Substitutions in an antibody Fv against ferrous iron transport protein A

The target was ferrous iron transport protein A from Actinomycetes.

Target sequence: MRPGDFARGAVMRLRRVTGDRRHRRRLAELGFVPGASLSVLGRGMHGGLVLALGDGRVAVDALTAATLVVEPADE

Starting heavy (HC) and light (LC) chains, each numbered sequentially: VH: QVQLVQSGAEVKKPGASVKVSCKASGYTFTSYVYNWVRQAPGQGLEWMGWIFPRGGYTNYAQKVQGRVTMTADTSTSTAYMDLRSLRSDDTAVYYCARLSPSGSYEAMDVWGQGTTVTVSS VL: DIVMTQTPLSLSVTPGQPASISCKSSQSFLEFGGTELLYWYLQKPGQPPQLLIYKVSNRASGVPDRFSGSGSGTDFTLKISRVEAEDVGIYYCMQMQQDPYTFGQGTKVEIK

A model of the two together, with the target as the first chain:
Amino acid sequence: MRPGDFARGAVMRLRRVTGDRRHRRRLAELGFVPGASLSVLGRGMHGGLVLALGDGRVAVDALTAATLVVEPADE
Amino acid sequence: QVQLVQSGAEVKKPGASVKVSCKASGYTFTSYVYNWVRQAPGQGLEWMGWIFPRGGYTNYAQKVQGRVTMTADTSTSTAYMDLRSLRSDDTAVYYCARLSPSGSYEAMDVWGQGTTVTVSS
Amino acid sequence: DIVMTQTPLSLSVTPGQPASISCKSSQSFLEFGGTELLYWYLQKPGQPPQLLIYKVSNRASGVPDRFSGSGSGTDFTLKISRVEAEDVGIYYCMQMQQDPYTFGQGTKVEIK
């Protein structure tokens, strides 16, 4: 599943980031690591998202969001 | 039974503050997003903002930005809306509504009964 | 902000006759990609709004099948196939496509 598949307020867990090594490293530096908890806070045009990550908010475009492999977090 | 129960009516003077409560029961409070919507007498509905109880994330309508604080108390399953520096045009019925985070549903499906706030000299 | 414009603003209907309410947005919901987040609410006198239709065309639980929603892009419609006395109230469309969420002006439906 990808973050765009989730409704606003649903909690998801990051399984992995796809793409090349440079991309994966950049996202890991922002806190996108396996096991991280995410939520969709808002949607923008053309599939962009604002995600809750840790204590902060991160805006991602649609291409970046598509590299985030996530699963439902049931807690 | 799933419900949202709001605090009682308030009468305030201009310049005062009001804090409206919205207590959830019958479901897991932290699994939903809480919206505040108001309605001036004889007028339509106006969204004021939302709060995610998980993490305390908020977003407020521009018209009330700077005067409103939305909070949630997970230990009492209660959402709050605090509106400061009240003006006569803040006179309205204030509603809380939960937003279901289900991707197939994603709707504000349960609303509180409303809290009348009257701001007058 | 996405502005939602309802027509008509008032509607007087003979019982058993159909009613139709239009809701037009200032921006196409298709520009956001994905699901169109357009909703219909009924506010009966003295009550909070109640959800009728979610995501353009889905009836909420307990809503009679005489209510139907349709549309796409900028143009959305709520239809009541046979208006009944309990349908009296103010109907609002609402969008959650982007913050701030916005409502139409409301359409007052009454029986004549």

All structures and binding effects described here were computed rather than measured.

The first round made the substitution HC Pro101Asn in CDR-H3, where proline had rested against target Gly9 and Ala10. It was predicted to strengthen binding and became the running best. Asparagine touched target Ala7 and hydrogen bonded to the backbone of target Arg8, whose salt bridge moved from LC Asp99 to HC Glu106. Unlike proline, asparagine can donate hydrogen bonds, which probably suited this loop.

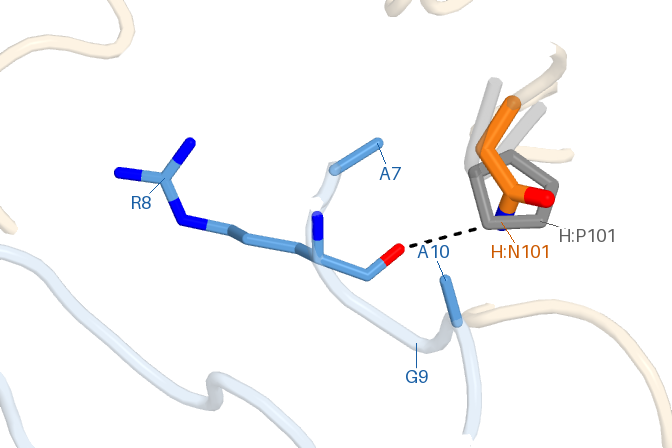
HC Pro101Asn, with the old side chain gray, the new one orange and target Ala7 to Ala10 blue. Here and below, any dashes link polar atoms that lie close in one sampled model; the text counts only contacts that most of the models share.

Round two combined HC Gly103Ser, at a position without lasting contact, with LC Glu31Leu, where glutamate had touched target Met45. Scoring suggested essentially unchanged binding, and neither was kept. Serine made no firm contact either. Leucine lost the packing but retained a backbone hydrogen bond to target His46, which needs no particular side chain.

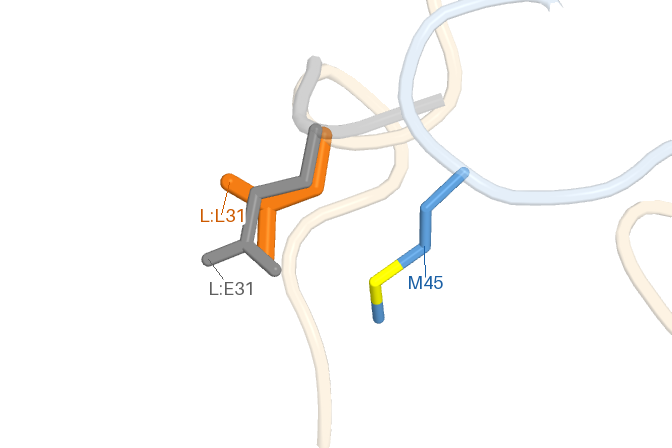
LC Glu31Leu beside target Met45.

In round three, LC Gln97Tyr replaced a CDR-L3 residue that only grazed target Arg8 and Arg43. With this substitution, predicted binding went down sharply. No reliable complex emerged, so crowding by the larger ring was only a possible explanation.

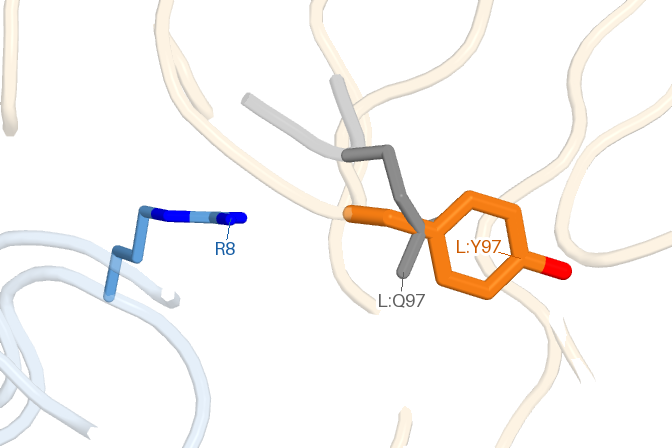
LC Gln97Tyr near target Arg8.

Round four paired HC Arg54Lys with HC Thr58Trp in CDR-H2. Arginine had contacted target Val11 and Glu75, while the threonine backbone hydrogen bonded to target Arg57. Under this pair, modelled binding was far worse, and the binder's placement became uncertain. Either the lost guanidinium group or the added bulk could have been responsible.

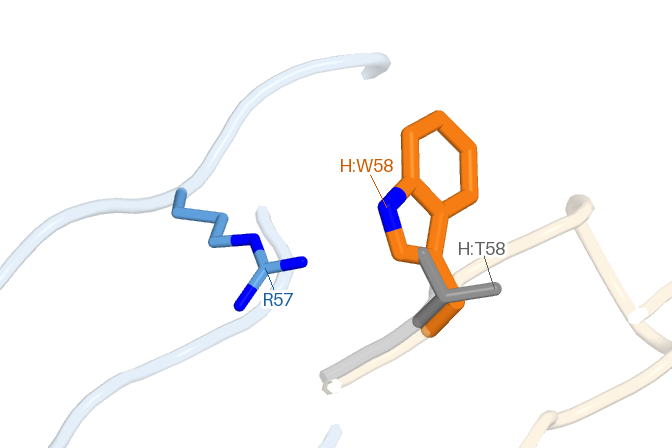
HC Thr58Trp near target Arg57, with the variant laid onto the earlier design's pose.

Round five brought HC Phe52Val and HC Asn59Ser. Phenylalanine had lain against target Gly9, and asparagine had brushed target Arg57. In silico, affinity declined steeply relative to the running best, with no dependable binding geometry. Valine may have been unable to cover the flat surface at a glycine, although the two substitutions were not separated.

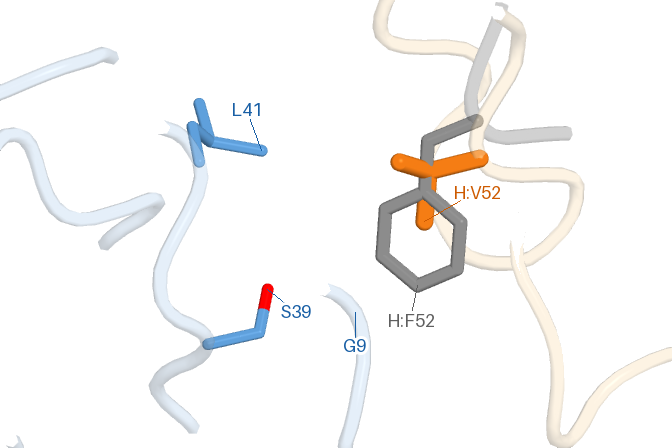
HC Phe52Val with target Gly9, Ser39 and Leu41.

Round six joined LC Glu31Leu, beside target Met45 and His46, to LC Gly34Asp, where glycine had made no stable contact. In a word, the prediction was worse. The complex could not be modelled with confidence. Because the leucine had been tolerated in round two, suspicion fell on aspartate, which added charge and may have restricted CDR-L1.

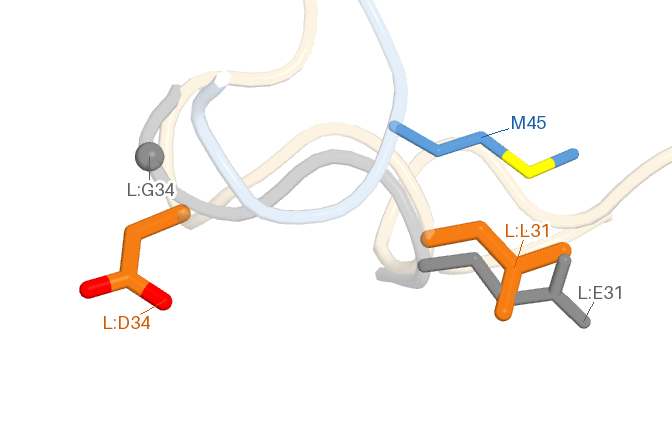
LC Glu31Leu and LC Gly34Asp with target Met45.

Round seven tested LC Phe32Gln. Phenylalanine had covered target Gly44 and Met45 and shared a backbone hydrogen bond with target Gly47. The substitution was predicted to weaken binding. Glutamine lay against target His46 instead, LC Glu31 lost its contacts, and new ones formed elsewhere. Glutamine may have encouraged a less favorable seating of the binder.

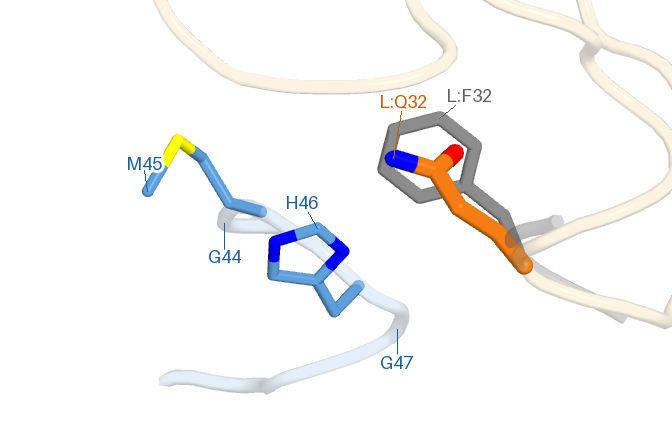
LC Phe32Gln with target Gly44 to Gly47, the old binder laid onto the new pose.

Round eight introduced HC Leu99Glu in CDR-H3, where leucine had packed against target Arg8. Scoring suggested much poorer binding, and no trustworthy pose was found. Although glutamate can pair with arginine, burying a charge in place of nonpolar packing probably cost more than it returned.

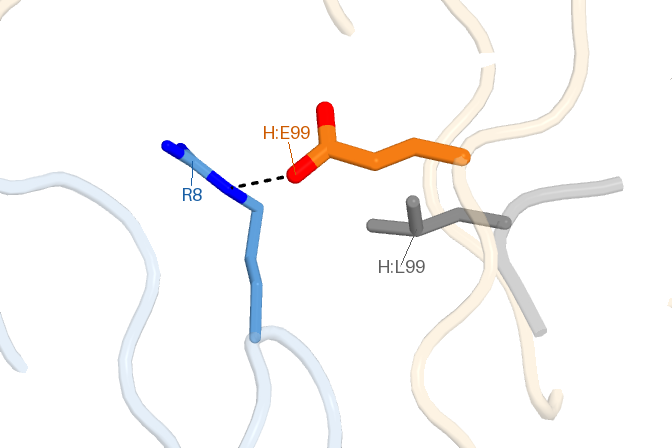
HC Leu99Glu beside target Arg8.

In round nine, HC Val33Met changed a CDR-H1 residue that scarcely reached target Arg8 and Gly9. Predicted binding went up greatly, and the variant became the running best. Methionine packed against both residues, and HC Phe52 gained contact with target Leu41. The longer, flexible side chain probably filled space that valine had left empty.

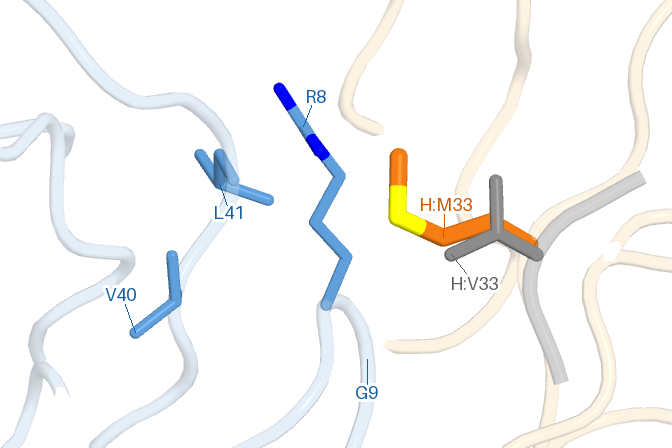
HC Val33Met among target Arg8, Gly9, Val40 and Leu41.

Round ten combined HC Tyr57Trp and LC Met96Phe. Tyrosine had lain across target Leu41, Ala52, Gly56 and Arg57, hydrogen bonding to the target backbone at Gly54 and Gly56; the methionine backbone had bonded to target Arg8. Under these substitutions, computed binding was worse. Phenylalanine kept its backbone bond, whereas tryptophan preserved the packing but lost both hydrogen bonds, a plausible but unisolated cause.

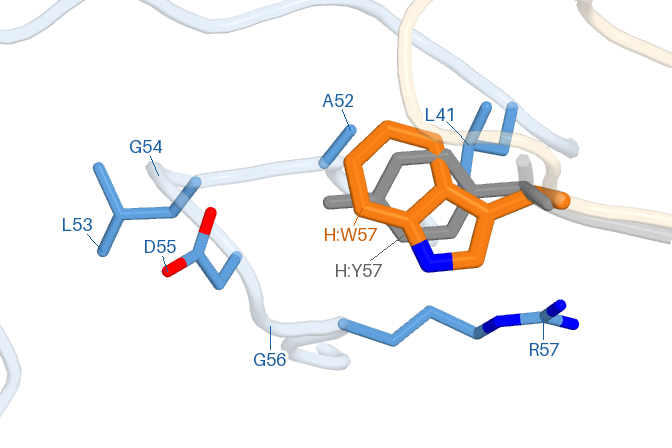
HC Tyr57Trp with target Leu41 and Ala52 to Arg57.

Round eleven paired HC Leu99Glu with LC Tyr101Phe. Both original residues had packed against target Arg8, and tyrosine had also hydrogen bonded to it. Modelled affinity declined relative to the running best. Glutamate formed a salt bridge with that arginine, but phenylalanine kept only the packing, and HC Asn101 and HC Glu106 lost their polar bonds to it. The new charge pair apparently did not repay these losses.

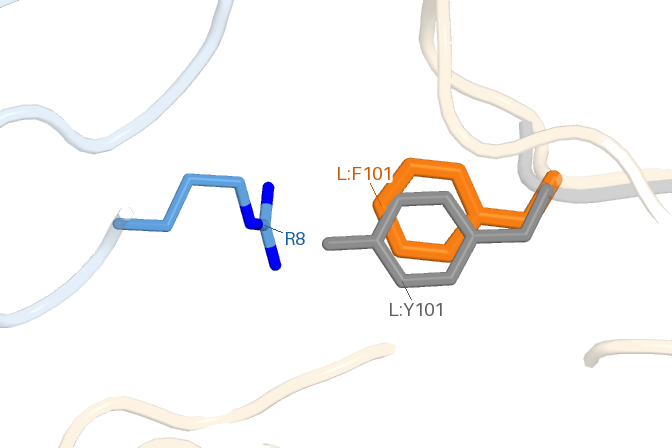
LC Tyr101Phe beside target Arg8.

Round twelve made LC Met96Leu, at the CDR-L3 position whose backbone bonded to target Arg8. The predicted effect was roughly neutral, and methionine stayed. Leucine preserved the bond, consistent with a contact that relied on the main chain.

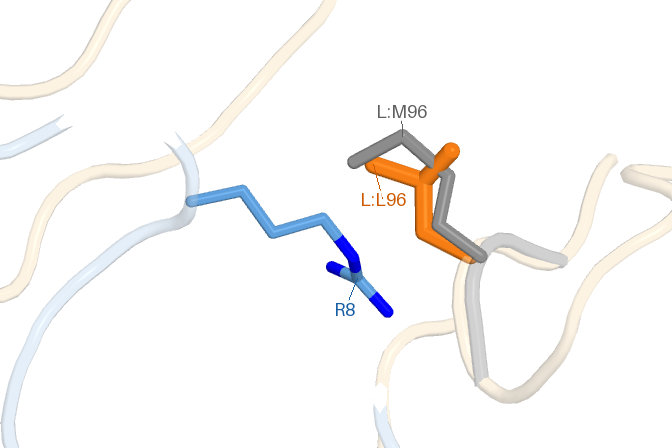
LC Met96Leu beside target Arg8.

Round thirteen combined HC Tyr57Lys, at the contact with target Gly54 and Gly56, and HC Asn101Ser, where asparagine had engaged target Arg8 and Ala10. The pair was predicted to weaken binding greatly. Lysine bonded to the backbone of target Asp55 instead of the glycines. Serine kept the backbone bond to target Arg8, but HC Glu106 lost its salt bridge. Either disturbance could have mattered.

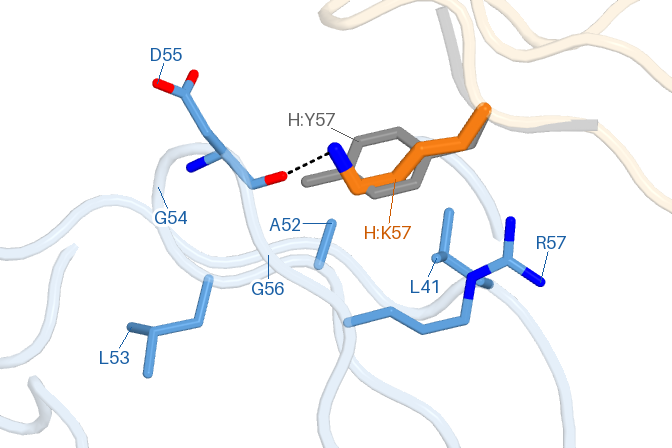
HC Tyr57Lys with target Leu41 and Ala52 to Arg57.

Round fourteen tested HC Phe52Thr with HC Asn101Asp. The ring had by now covered target Gly9, Ser39 and Leu41, while asparagine bonded to the backbone of target Arg8. Scoring suggested far poorer binding, without a credible pose. Threonine offers less surface and the aspartate side chain cannot donate a hydrogen bond, so both may have contributed.

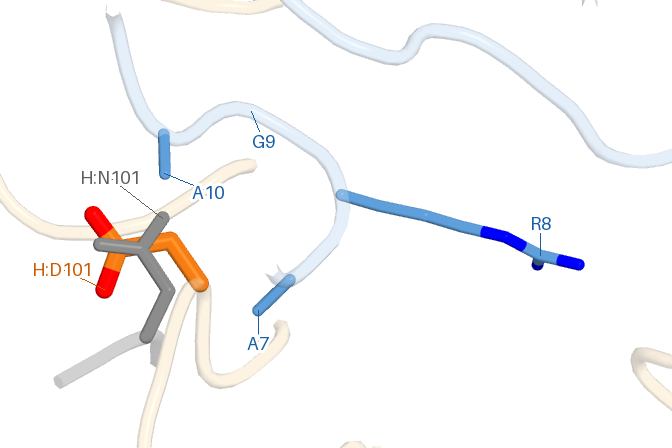
HC Asn101Asp with target Ala7 to Ala10.

Round fifteen combined LC Phe32Ser, where the ring had covered target Gly44 and Met45, with LC Tyr101Phe, where tyrosine had bonded to target Arg8. Predicted binding stayed about level, and neither was retained. Serine only skimmed target His46 and Gly47, and phenylalanine packed without the hydrogen bond. The contacts did not explain why these losses were tolerated.

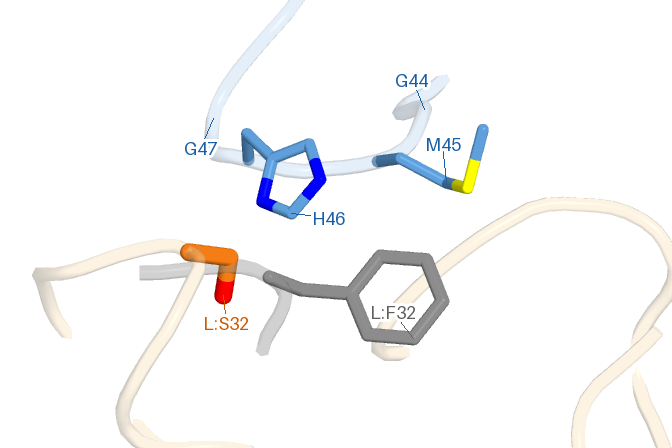
LC Phe32Ser with target Gly44 to Gly47.

Round sixteen brought HC Tyr57Gln and LC Gln27Phe. Tyrosine had bonded to target Gly54 and Gly56, and the CDR-L1 glutamine had touched target Met45. Under this pair, predicted binding was better, and both entered the running best. HC Gln57 kept the backbone bonds that tryptophan and lysine had lost, while touching target Leu41 and Asp55. LC Phe27 gave target Met45 a nonpolar partner. Either could have supplied the gain, which came although LC Tyr101 released target Arg8.

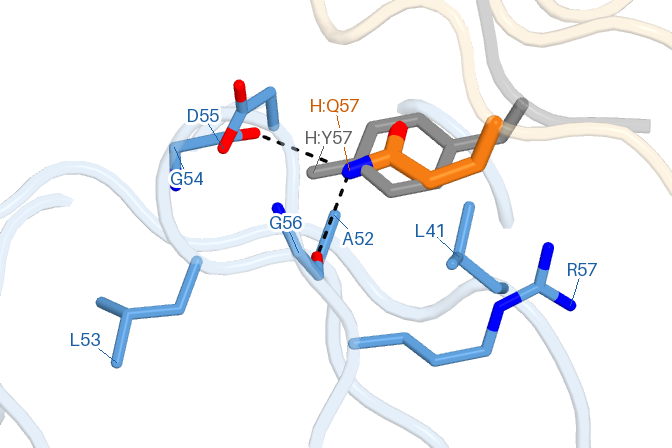
HC Tyr57Gln with target Leu41 and Ala52 to Arg57.

In round seventeen, HC Leu99Asp replaced the leucine lying against target Arg8. Computed affinity fell far below that of the running best. Aspartate hardly reached the arginine, and HC Asn101 lost its hydrogen bond there. As with glutamate, an acid seemed a poor replacement for nonpolar packing.

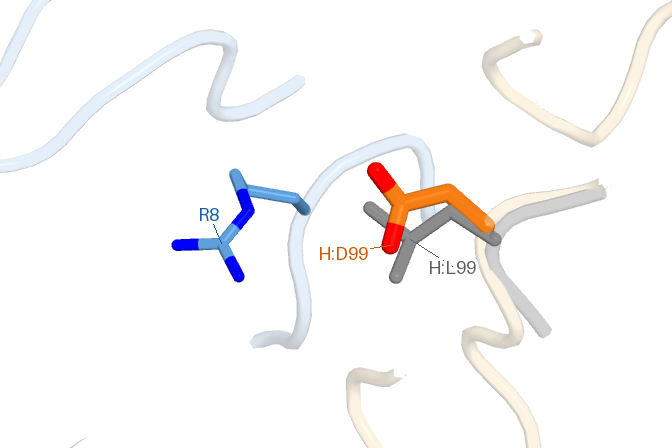
HC Leu99Asp beside target Arg8.

Round eighteen made HC Glu106Asp. Glutamate had touched target Ala7 and held target Arg8 through a salt bridge and a bond to its backbone. Put in one word, the predicted result was worse. Aspartate kept the backbone bond but lost the bridge, probably because it was a methylene shorter, and HC Asn101 also lost its hydrogen bond.

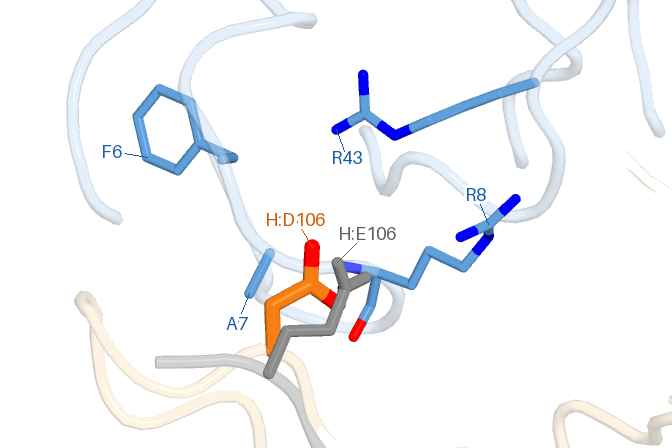
HC Glu106Asp with target Phe6, Ala7, Arg8 and Arg43.

The best design overall came from round sixteen and carried HC Val33Met, HC Tyr57Gln, HC Pro101Asn and LC Gln27Phe. Its interface was modelled confidently, and its predicted binding was far better than that of the starting design.

Final sequences: VH: QVQLVQSGAEVKKPGASVKVSCKASGYTFTSYMYNWVRQAPGQGLEWMGWIFPRGGQTNYAQKVQGRVTMTADTSTSTAYMDLRSLRSDDTAVYYCARLSNSGSYEAMDVWGQGTTVTVSS VL: DIVMTQTPLSLSVTPGQPASISCKSSFSFLEFGGTELLYWYLQKPGQPPQLLIYKVSNRASGVPDRFSGSGSGTDFTLKISRVEAEDVGIYYCMQMQQDPYTFGQGTKVEIK

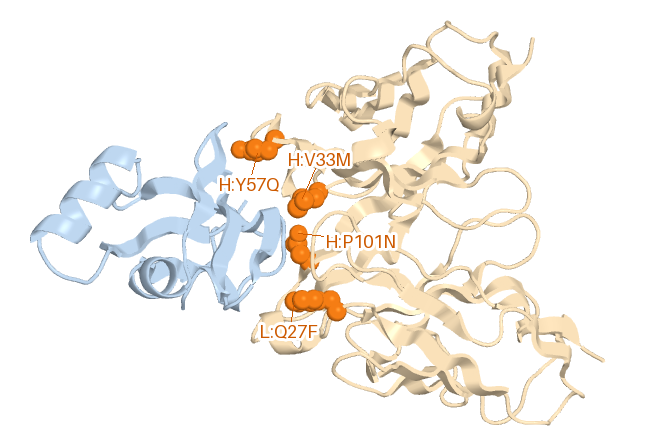
The final complex, with the target pale blue, the binder pale orange and side chains differing from the start as orange spheres.

Taken together, the predictions favored a binder that surrounded target Arg8 and Gly9 with both packing and polar bonds. This meant a long nonpolar side chain at HC 33, leucine at HC 99, a hydrogen bond donor such as asparagine at HC 101, and the reach of glutamate at HC 106. Around target Leu41, the best design kept the aromatic HC Trp50 and HC Phe52, while HC 57 appeared to need a side chain that bonded to the target backbone at Gly54 and Gly56. Phenylalanine at LC 27 seemed to suit target Met45. The evidence for HC 52, HC 57 and LC 27 came only from paired substitutions, and HC 50 was never varied.

The predictions disfavored acids at HC 99, a shorter acid at HC 106, tyrosine at LC 97 and glutamine at LC 32. Pairs that removed the HC 52 ring, placed tryptophan or lysine at HC 57, or changed HC 54 and HC 58 together also fared poorly.